An arginine on a target helix, directly after a second arginine, is the most distinctive residue of this site: the starting antibody meets both its charged side chain and its backbone. The target is leukocyte cysteine proteinase inhibitor 1-like, from Sauria, and the binder is an antibody Fv.

Target sequence: MVLGGLSETKPATSEIQHIADQVKAEFERRAKITCDIFQAIVYRDQLVAGKNYFIKEILCNCVGNLCESFVERKVQISDTGYVHLMVFLALPYEEKDPVLIRYEIPKTRDDPVTPF

Starting design: VH: QVQLPESGPRLVKPSETLSLTCSVSGESISNFEYAWTWIRQHPGKGLEWIGNILFYGLTNYSPSLKTRLTISIDTSKNQFYLRLNSATAADTAVYYCARFPVDNPDPNGNLVQDTVWGQGTTVTVSS VL: DIVMTQSPLSLPVTPGEPASISCRSSQSLLESNGYTYLDWYLQKPGQSPQLLIYLASNRFSGVPDRFSGSGSGTYFTLKISRVEAEDVGVYYCMQTRSLTLTFGQGTKVEIK

Backbone model:
Amino acid sequence: MVLGGLSETKPATSEIQHIADQVKAEFERRAKITCDIFQAIVYRDQLVAGKNYFIKEILCNCVGNLCESFVERKVQISDTGYVHLMVFLALPYEEKDPVLIRYEIPKTRDDPVTPF
Amino acid sequence: QVQLPESGPRLVKPSETLSLTCSVSGESISNFEYAWTWIRQHPGKGLEWIGNILFYGLTNYSPSLKTRLTISIDTSKNQFYLRLNSATAADTAVYYCARFPVDNPDPNGNLVQDTVWGQGTTVTVSS
Amino acid sequence: DIVMTQSPLSLPVTPGEPASISCRSSQSLLESNGYTYLDWYLQKPGQSPQLLIYLASNRFSGVPDRFSGSGSGTYFTLKISRVEAEDVGVYYCMQTRSLTLTFGQGTKVEIK
């Protein structure tokens, strides 16, 4: 349930990149993908009611290494070299790790961050 | 309905390459939701995962076979392939292709399980 | 690789009686999302494997309710509440937690 609105789209910070790094291995296992580059670009966050803090974010060009070899593998990766991650982070005092809820792939550079 | 027939030579000589094709019908192989998978079963033995490929070419291989193994895909033919170099009698098995879903719940939080297996093809490696 | 170990390897059964098969993994199959990545398959004689249970405890579509799965972490159980003649075959556990998938050795269930 959402009691507050989503933030505007914001540039990723070093803190957002840290959250992305914490869910990278889970994403790779669940999506059966390996990522040499996993760079957060933009994000939106959303405050939920009570003590929990729910963050939805765009993570980096997930297939960046594949994108770098894109010319060698034909072109389908560069237009689809993005993923949108939905990550939940509990309140800091609970000291729990971020959890990858869902993801949407493939995404393009220009796809807006929307709830999913 | 989705079908995954396997095809290729049923007899392979030792030291030669074992090559199989999985032809996907009923859907496009170009789908991020699936890992296109090879599994084998030795005579009288259990199942062994060989590896998989995602449609844009990324592979995961069984460590025991990795040095001899190539899995490839041709999206224009809706097919994916198994090549196992330097075949020995130990590679004699029934080979299955399969479609395994990746793990991504829908917006309602439900995981859709829709694994599909081929019927299997027997490959014998002998002189 | 995550090693999967089944017990027993051979299970003679009497129709109408319960049966139980266990599976152990060398590493936890629990992911941070709360799911346990353990599937059960049945391979009937002459057939391809068919999925029975996914994510440790969910019955696949069309699977009779006499089949149930349970377990967490590294120990898992498949139970058949009343064995029927069509339940004969080899049962496999399989982990999907890793990029590389592995099966147990199989448990052959046959009518005694």

Every structure and outcome here reflects how a prediction model sees the interface, and none is a lab measurement. Numbering is sequential along each chain. Binder residues are marked VH or VL, and all others belong to the target.

That arginine is Arg30, held by VH Asp103 through a salt bridge and backbone hydrogen bonds. VL Glu31 pairs with Arg29, while CDR-H2 lies against Lys32 and Ile33. Each mutant is built on and compared with the incumbent, the best design so far.

## Mutant 1

VH Leu58Tyr, VH Pro107Ser and VL Asn33Arg together are predicted to boost binding, and all three carry forward. Where leucine touches only Ile33, VH Tyr58 spans Lys32 through Thr34 and hydrogen-bonds to Thr34. VL Arg33 replaces glancing contacts with packing against Arg30 and Val99, despite the positive charges nearby. VH Ser107 loses a backbone hydrogen bond to Arg102.

Arg29 also changes partners, leaving VL Glu31 for VH Asp103 and VL Tyr37. The broader packing may outweigh the losses, but no single replacement can take the credit.

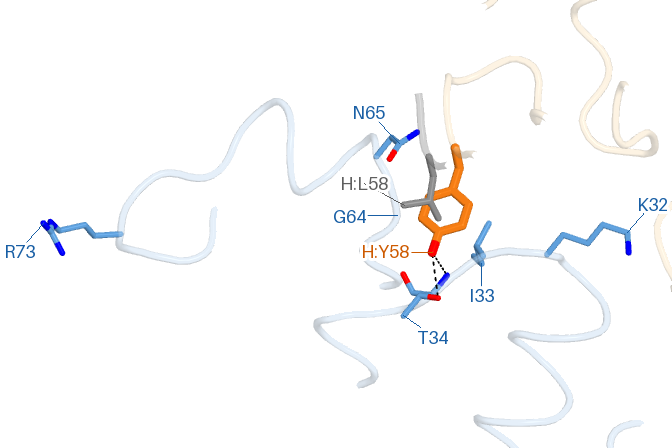
VH Leu58Tyr near Lys32, Ile33 and Thr34, with the old side chain gray, the new one orange and target residues blue. In every panel, a dashed line is a polar contact in that particular model; a bond that most other predictions lack is treated as absent in the text.

## Mutant 2

With VH Asp103Val, VH Asp106Ala and VL Leu99Phe, predicted binding diminishes sharply, and the model cannot place the antibody reliably. Valine cannot reproduce the salt bridges from VH Asp103 to Arg29 and Arg30, which makes it a likely culprit. However, VH Asp106 has a backbone hydrogen bond to Arg102 that could be disturbed, and phenylalanine might crowd the space VL Leu99 fills beside Arg29 and Lys32.

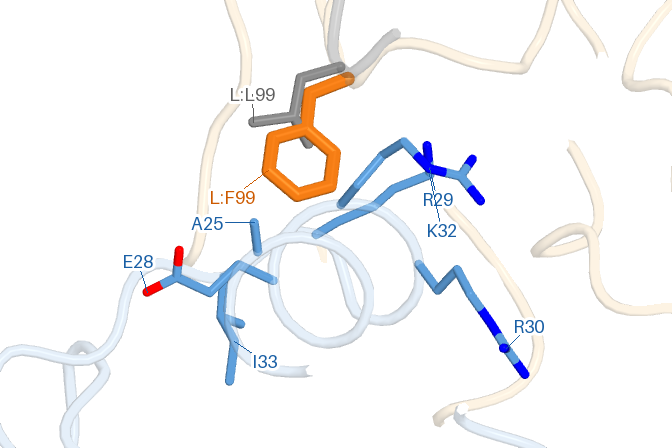
VL Leu99Phe laid onto the incumbent's pose, near target Glu28, Arg29 and Lys32.

## Mutant 3

Pairing VH Asn60Trp with VH Ser107Gln is predicted to diminish binding greatly, leaving no trustworthy pose. VH Asn60 hydrogen-bonds to the Lys32 backbone, and a bulky indole probably cannot keep that geometry. VH Ser107 only grazes Arg102 and Phe116, so it has less to lose, though glutamine is not cleared of blame.

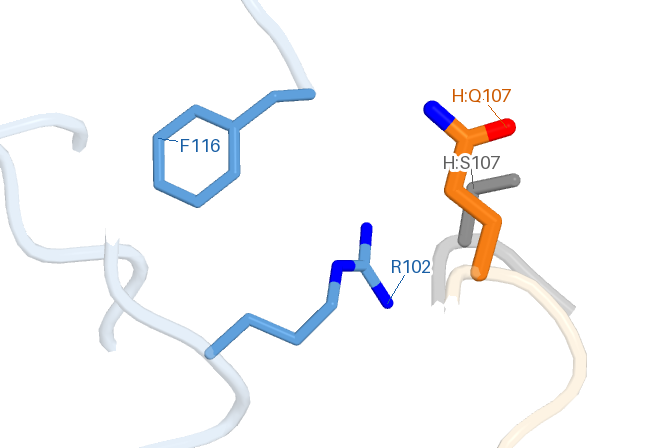
VH Ser107Gln beside target Arg102 and Phe116.

## Mutant 4

VH Tyr58Ser plus VH Ser107Tyr is predicted to diminish binding. VH Tyr107 regains the backbone hydrogen bond to Arg102 and rests against Phe116. Meanwhile, the small VH Ser58 gives up the packing along Lys32 to Thr34 and the hydrogen bond to Thr34. That loss seems to cost more than the new contacts return.

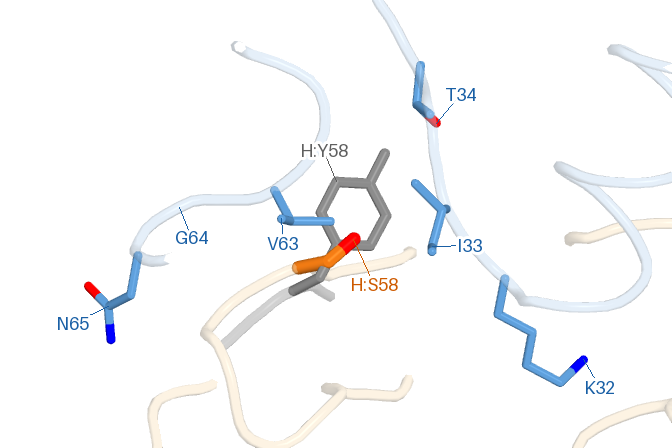
VH Tyr58Ser near target Lys32, Ile33, Thr34 and Val63.

## Mutant 5

Combining VH Tyr56Ser, VL Tyr37Arg and VL Thr96Ile is predicted to diminish binding severely, and the pose becomes uncertain. Two aromatic contacts go at once: VH Tyr56 on Ile33, and VL Tyr37 on Arg29, where it also forms a hydrogen bond. The incoming arginine may repel Arg29. VL Thr96 binds that residue through its backbone, so the effect of isoleucine is harder to judge.

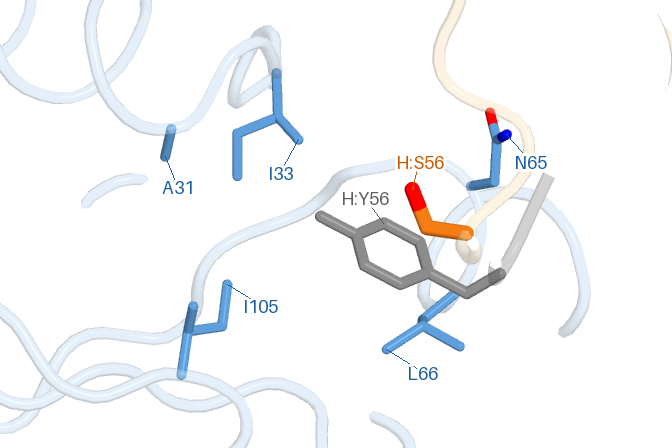
VH Tyr56Ser laid onto the incumbent's pose, near target Ala31, Ile33 and Ile105.

## Mutant 6

VH Val102Gln and VH Asn104Phe greatly diminish predicted binding, with no dependable complex to inspect. VH Asn104 lies against target Tyr103 and hydrogen-bonds to its backbone, a bond the phenylalanine side chain cannot make. VH Val102 only brushes Arg30 through Lys32 and Tyr103, but a longer polar residue might fit poorly there.

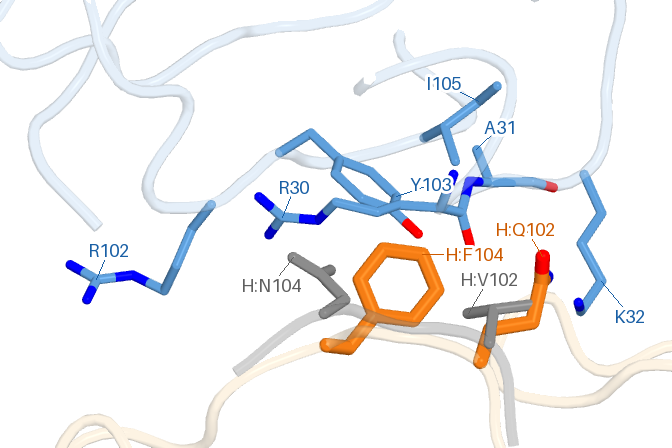
VH Val102Gln and VH Asn104Phe laid onto the incumbent's pose, near target Arg30, Ala31 and Tyr103.

## Mutant 7

The set VH Tyr58Ile, VH Val102Gln and VL Arg33Asp is predicted to diminish binding steeply. No convincing pose emerges. Aspartate looks attractive near Arg29 and Arg30, but it lacks the reach with which VL Arg33 covers Arg30 and Val99. Isoleucine also lacks the hydroxyl of VH Tyr58 beside Thr34. VH Val102Gln now features in two large losses, though never alone.

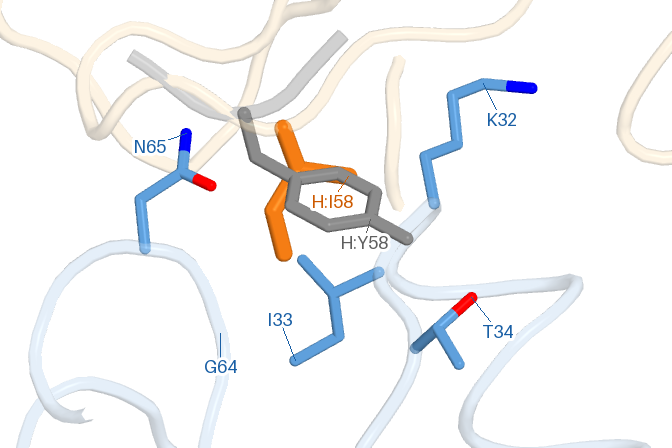
VH Tyr58Ile laid onto the incumbent's pose, beside target Lys32, Ile33 and Thr34.

## Mutant 8

For VH Asp103Asn with VL Thr96Tyr, the prediction is much diminished binding and an unresolved pose. Asparagine keeps roughly the shape of aspartate but removes the charge that pairs with Arg29 and Arg30. This suggests the carboxylate matters, although a large ring replacing VL Thr96 could also disrupt that residue's backbone hydrogen bond to Arg29.

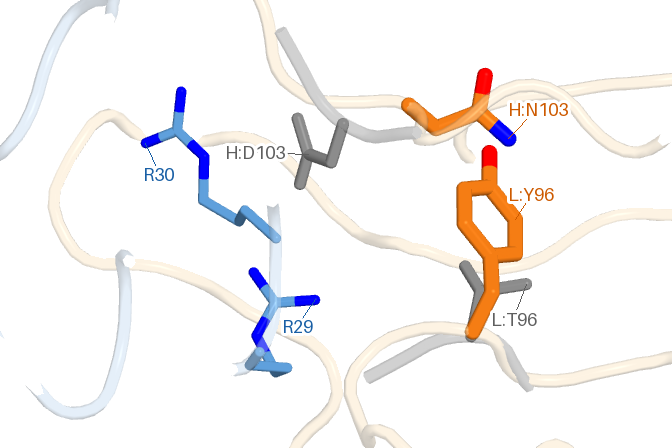
VH Asp103Asn and VL Thr96Tyr laid onto the incumbent's pose, with target Arg29 and Arg30.

## Mutant 9

VH Phe32Leu and VH Gly57Leu leave predicted binding about the same, so the incumbent stays. VH Leu32 keeps Ile105 but loses Pro106, which VH Tyr56 picks up, perhaps in compensation. VH position 57 makes no lasting contact with either side chain. The backbone hydrogen bond from VH Asp103 to target Tyr103 disappears without evident net cost.

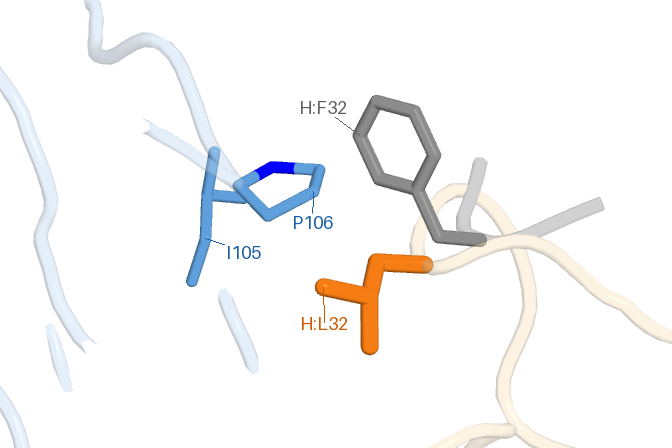
VH Phe32Leu beside target Ile105 and Pro106.

## Mutant 10

Together, VH Asn104Leu, VH Ser107Gln and VL Arg33Phe are predicted to diminish binding heavily, and the antibody's placement is unreliable. As in mutant 6, a hydrophobic side chain replaces the amide that binds the Tyr103 backbone, a plausible shared cause. Phenylalanine may also fit Arg30 and Val99 less well than flexible arginine does, while the effect of glutamine near Arg102 remains unknown.

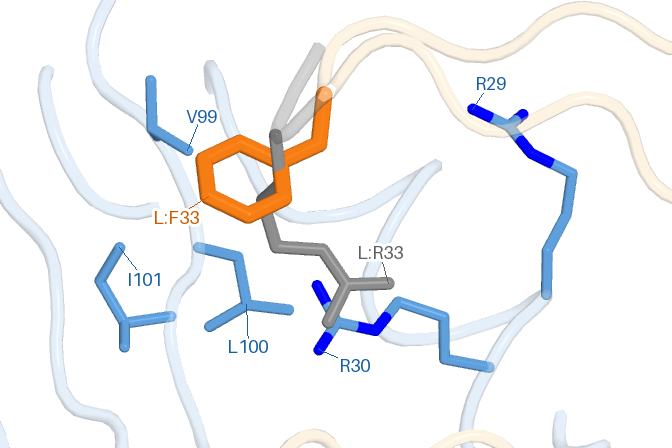
VL Arg33Phe near target Arg29, Arg30 and Val99.

## Mutant 11

VH Tyr58Leu with VH Thr59Asn is predicted to boost binding, making this the new incumbent. Where threonine has no stable contact, VH Asn59 pairs backbone to backbone with Thr34 and hydrogen-bonds to Asn61. The restored VH Leu58 gives up tyrosine's bond to Thr34 but now meets target Leu59 and Asn61 as well as Ile33.

Contacts shift nearby, too. VH Asn52 takes over the Lys32 backbone from VH Asn60, and VH Phe55 and VH Tyr56 replace VH Phe32 on Pro106 and Ile105. Since both directions of the leucine and tyrosine exchange appear in improved mutants, the preferred residue probably depends on how the whole loop sits.

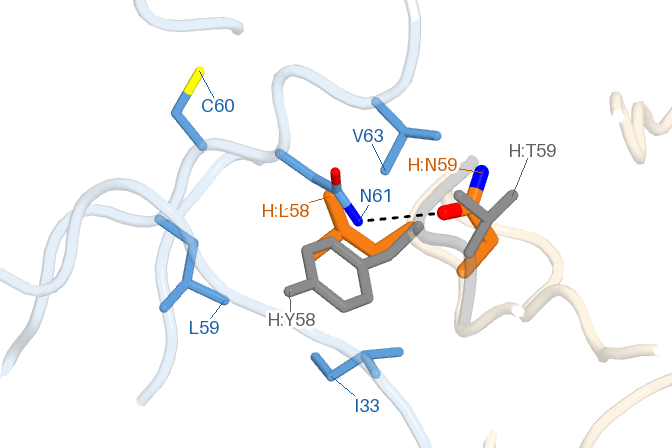
VH Tyr58Leu and VH Thr59Asn near target Ile33, Leu59 and Asn61, with the old binder laid onto the new pose.

## Mutant 12

Two CDR-L1 replacements, VL Ser32Arg and VL Tyr37Gln, are predicted to boost binding, and both are kept. Neither old residue has a steady contact in the mutant 11 complex. VL Arg32 reaches the backbones of Gln22 and Pro98 with hydrogen bonds and lies against Asp97, while VL Gln37 touches Arg29. A long, positive hydrogen-bond donor plausibly suits backbone carbonyls beside an acidic residue, though either replacement could contribute.

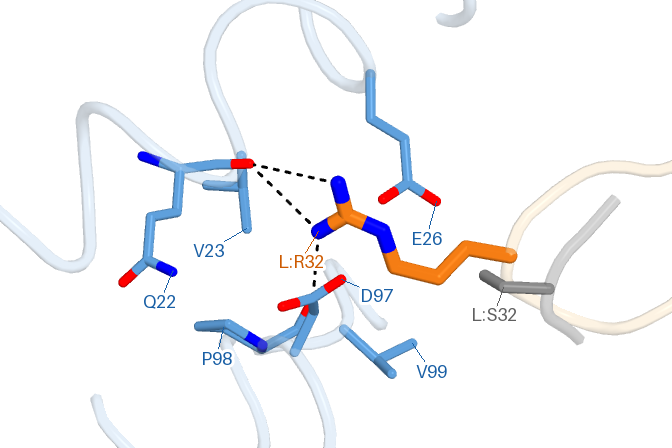
VL Ser32Arg among target Gln22, Glu26, Asp97 and Pro98.

## Mutant 13

With VH Leu58Ile, VH Asn59Thr and VL Arg33Asn, predicted binding diminishes greatly. VH Thr59 loses the hydrogen bonds that the incumbent's asparagine makes to Thr34, Asn61 and Asn65, and VH Ile58 no longer reaches target Leu59. VL Asn33 surrenders both the packing on Arg30 and a salt bridge to Glu26 that arginine has by now acquired. Gains elsewhere, such as VH Pro105 against Arg102, apparently cannot make up for these losses.

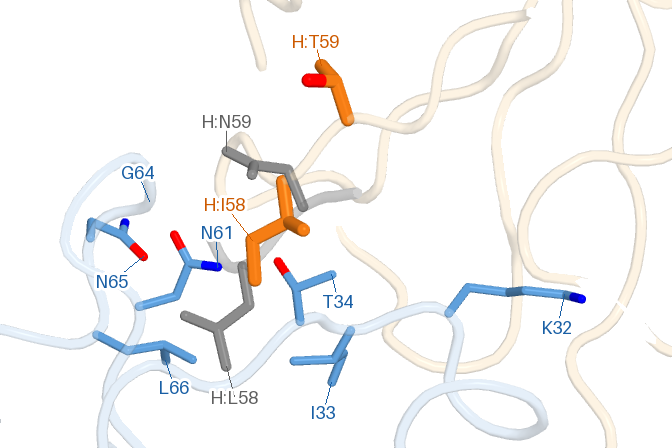
VH Leu58Ile and VH Asn59Thr near target Ile33, Thr34, Asn61 and Asn65.

## Mutant 14

VH Pro105Gly and VH Ser107Tyr are predicted to diminish binding drastically, with no credible pose. Both original residues only skim the target around Arg102, so contacts do not explain this. Since VH Tyr107 allows a pose in mutant 4, one possibility is that trading rigid proline for glycine loosens the loop carrying VH Asp103 and VH Asn104.

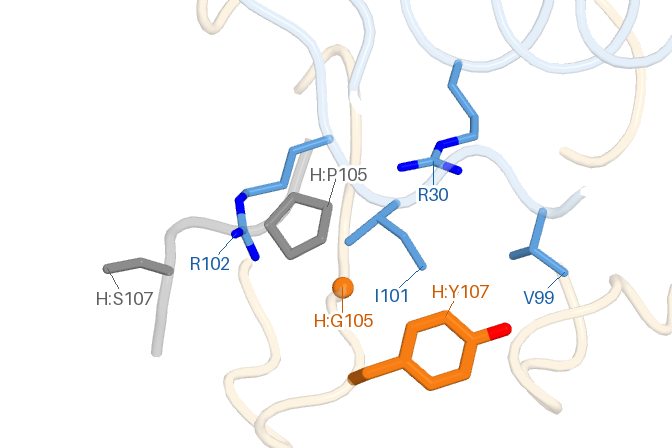
VH Pro105Gly and VH Ser107Tyr laid onto the incumbent's pose, near target Arg30, Ile101 and Arg102.

## Mutant 15

Introducing VL Glu31Thr and VL Ser98Tyr is predicted to diminish binding sharply, and the model finds no reliable arrangement. In the incumbent, VL Glu31 again forms a salt bridge with Arg29, despite sitting near Glu26. Threonine removes that charge, and tyrosine may crowd Arg29 where VL Ser98 makes only light contact.

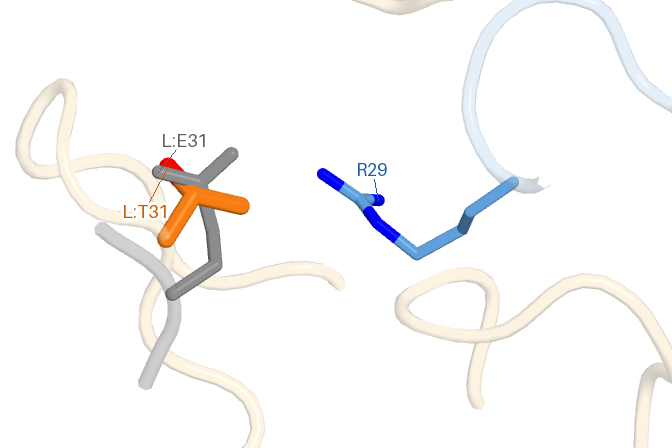
VL Glu31Thr laid onto the incumbent's pose, beside target Arg29.

## What the target wants

The best design overall is mutant 12, predicted to bind far better than the start. It carries VH Thr59Asn, VH Pro107Ser, VL Ser32Arg, VL Asn33Arg and VL Tyr37Gln.

Final design: VH: QVQLPESGPRLVKPSETLSLTCSVSGESISNFEYAWTWIRQHPGKGLEWIGNILFYGLNNYSPSLKTRLTISIDTSKNQFYLRLNSATAADTAVYYCARFPVDNPDSNGNLVQDTVWGQGTTVTVSS VL: DIVMTQSPLSLPVTPGEPASISCRSSQSLLERRGYTQLDWYLQKPGQSPQLLIYLASNRFSGVPDRFSGSGSGTYFTLKISRVEAEDVGVYYCMQTRSLTLTFGQGTKVEIK

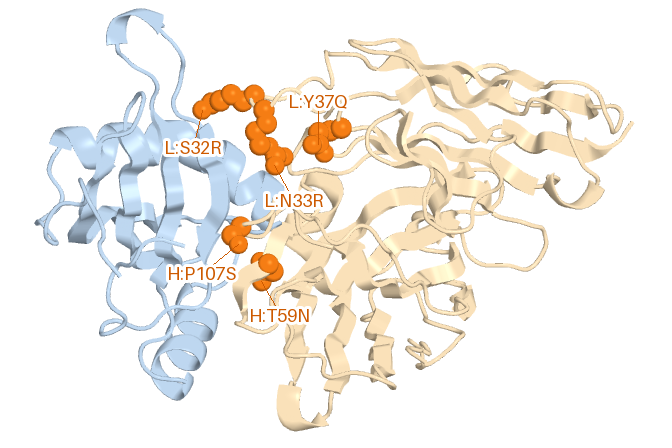
The whole final complex, with the target pale blue, the binder pale orange and side chains that differ from the start as orange spheres.

The predictions favor acidic partners for the two target arginines, VH Asp103 for Arg30 and VL Glu31 for Arg29, plus a small amide at VH 104 for the Tyr103 backbone. Positive charge has a place too: long arginines at VL 32 and VL 33 reach the neighboring patch of Gln22, Glu26, Asp97 and Pro98.

In CDR-H2, they favor leucines at VH 54 and VH 58 over Ile33, aromatics at VH 55 and VH 56 by Ile105 and Pro106, and asparagine at VH 59 to bond with Thr34, Asn61 and Asn65. VH 32 and VH 57 appear tolerant of leucine, at least in the earlier pose.

They disfavor neutralizing those two acids, making VH 104 hydrophobic, putting serine or isoleucine at VH 58, replacing VH Pro105 with glycine, or adding bulky rings at VH 60 or in CDR-L3. Because every mutant combines replacements, each of these position-level preferences is an inference.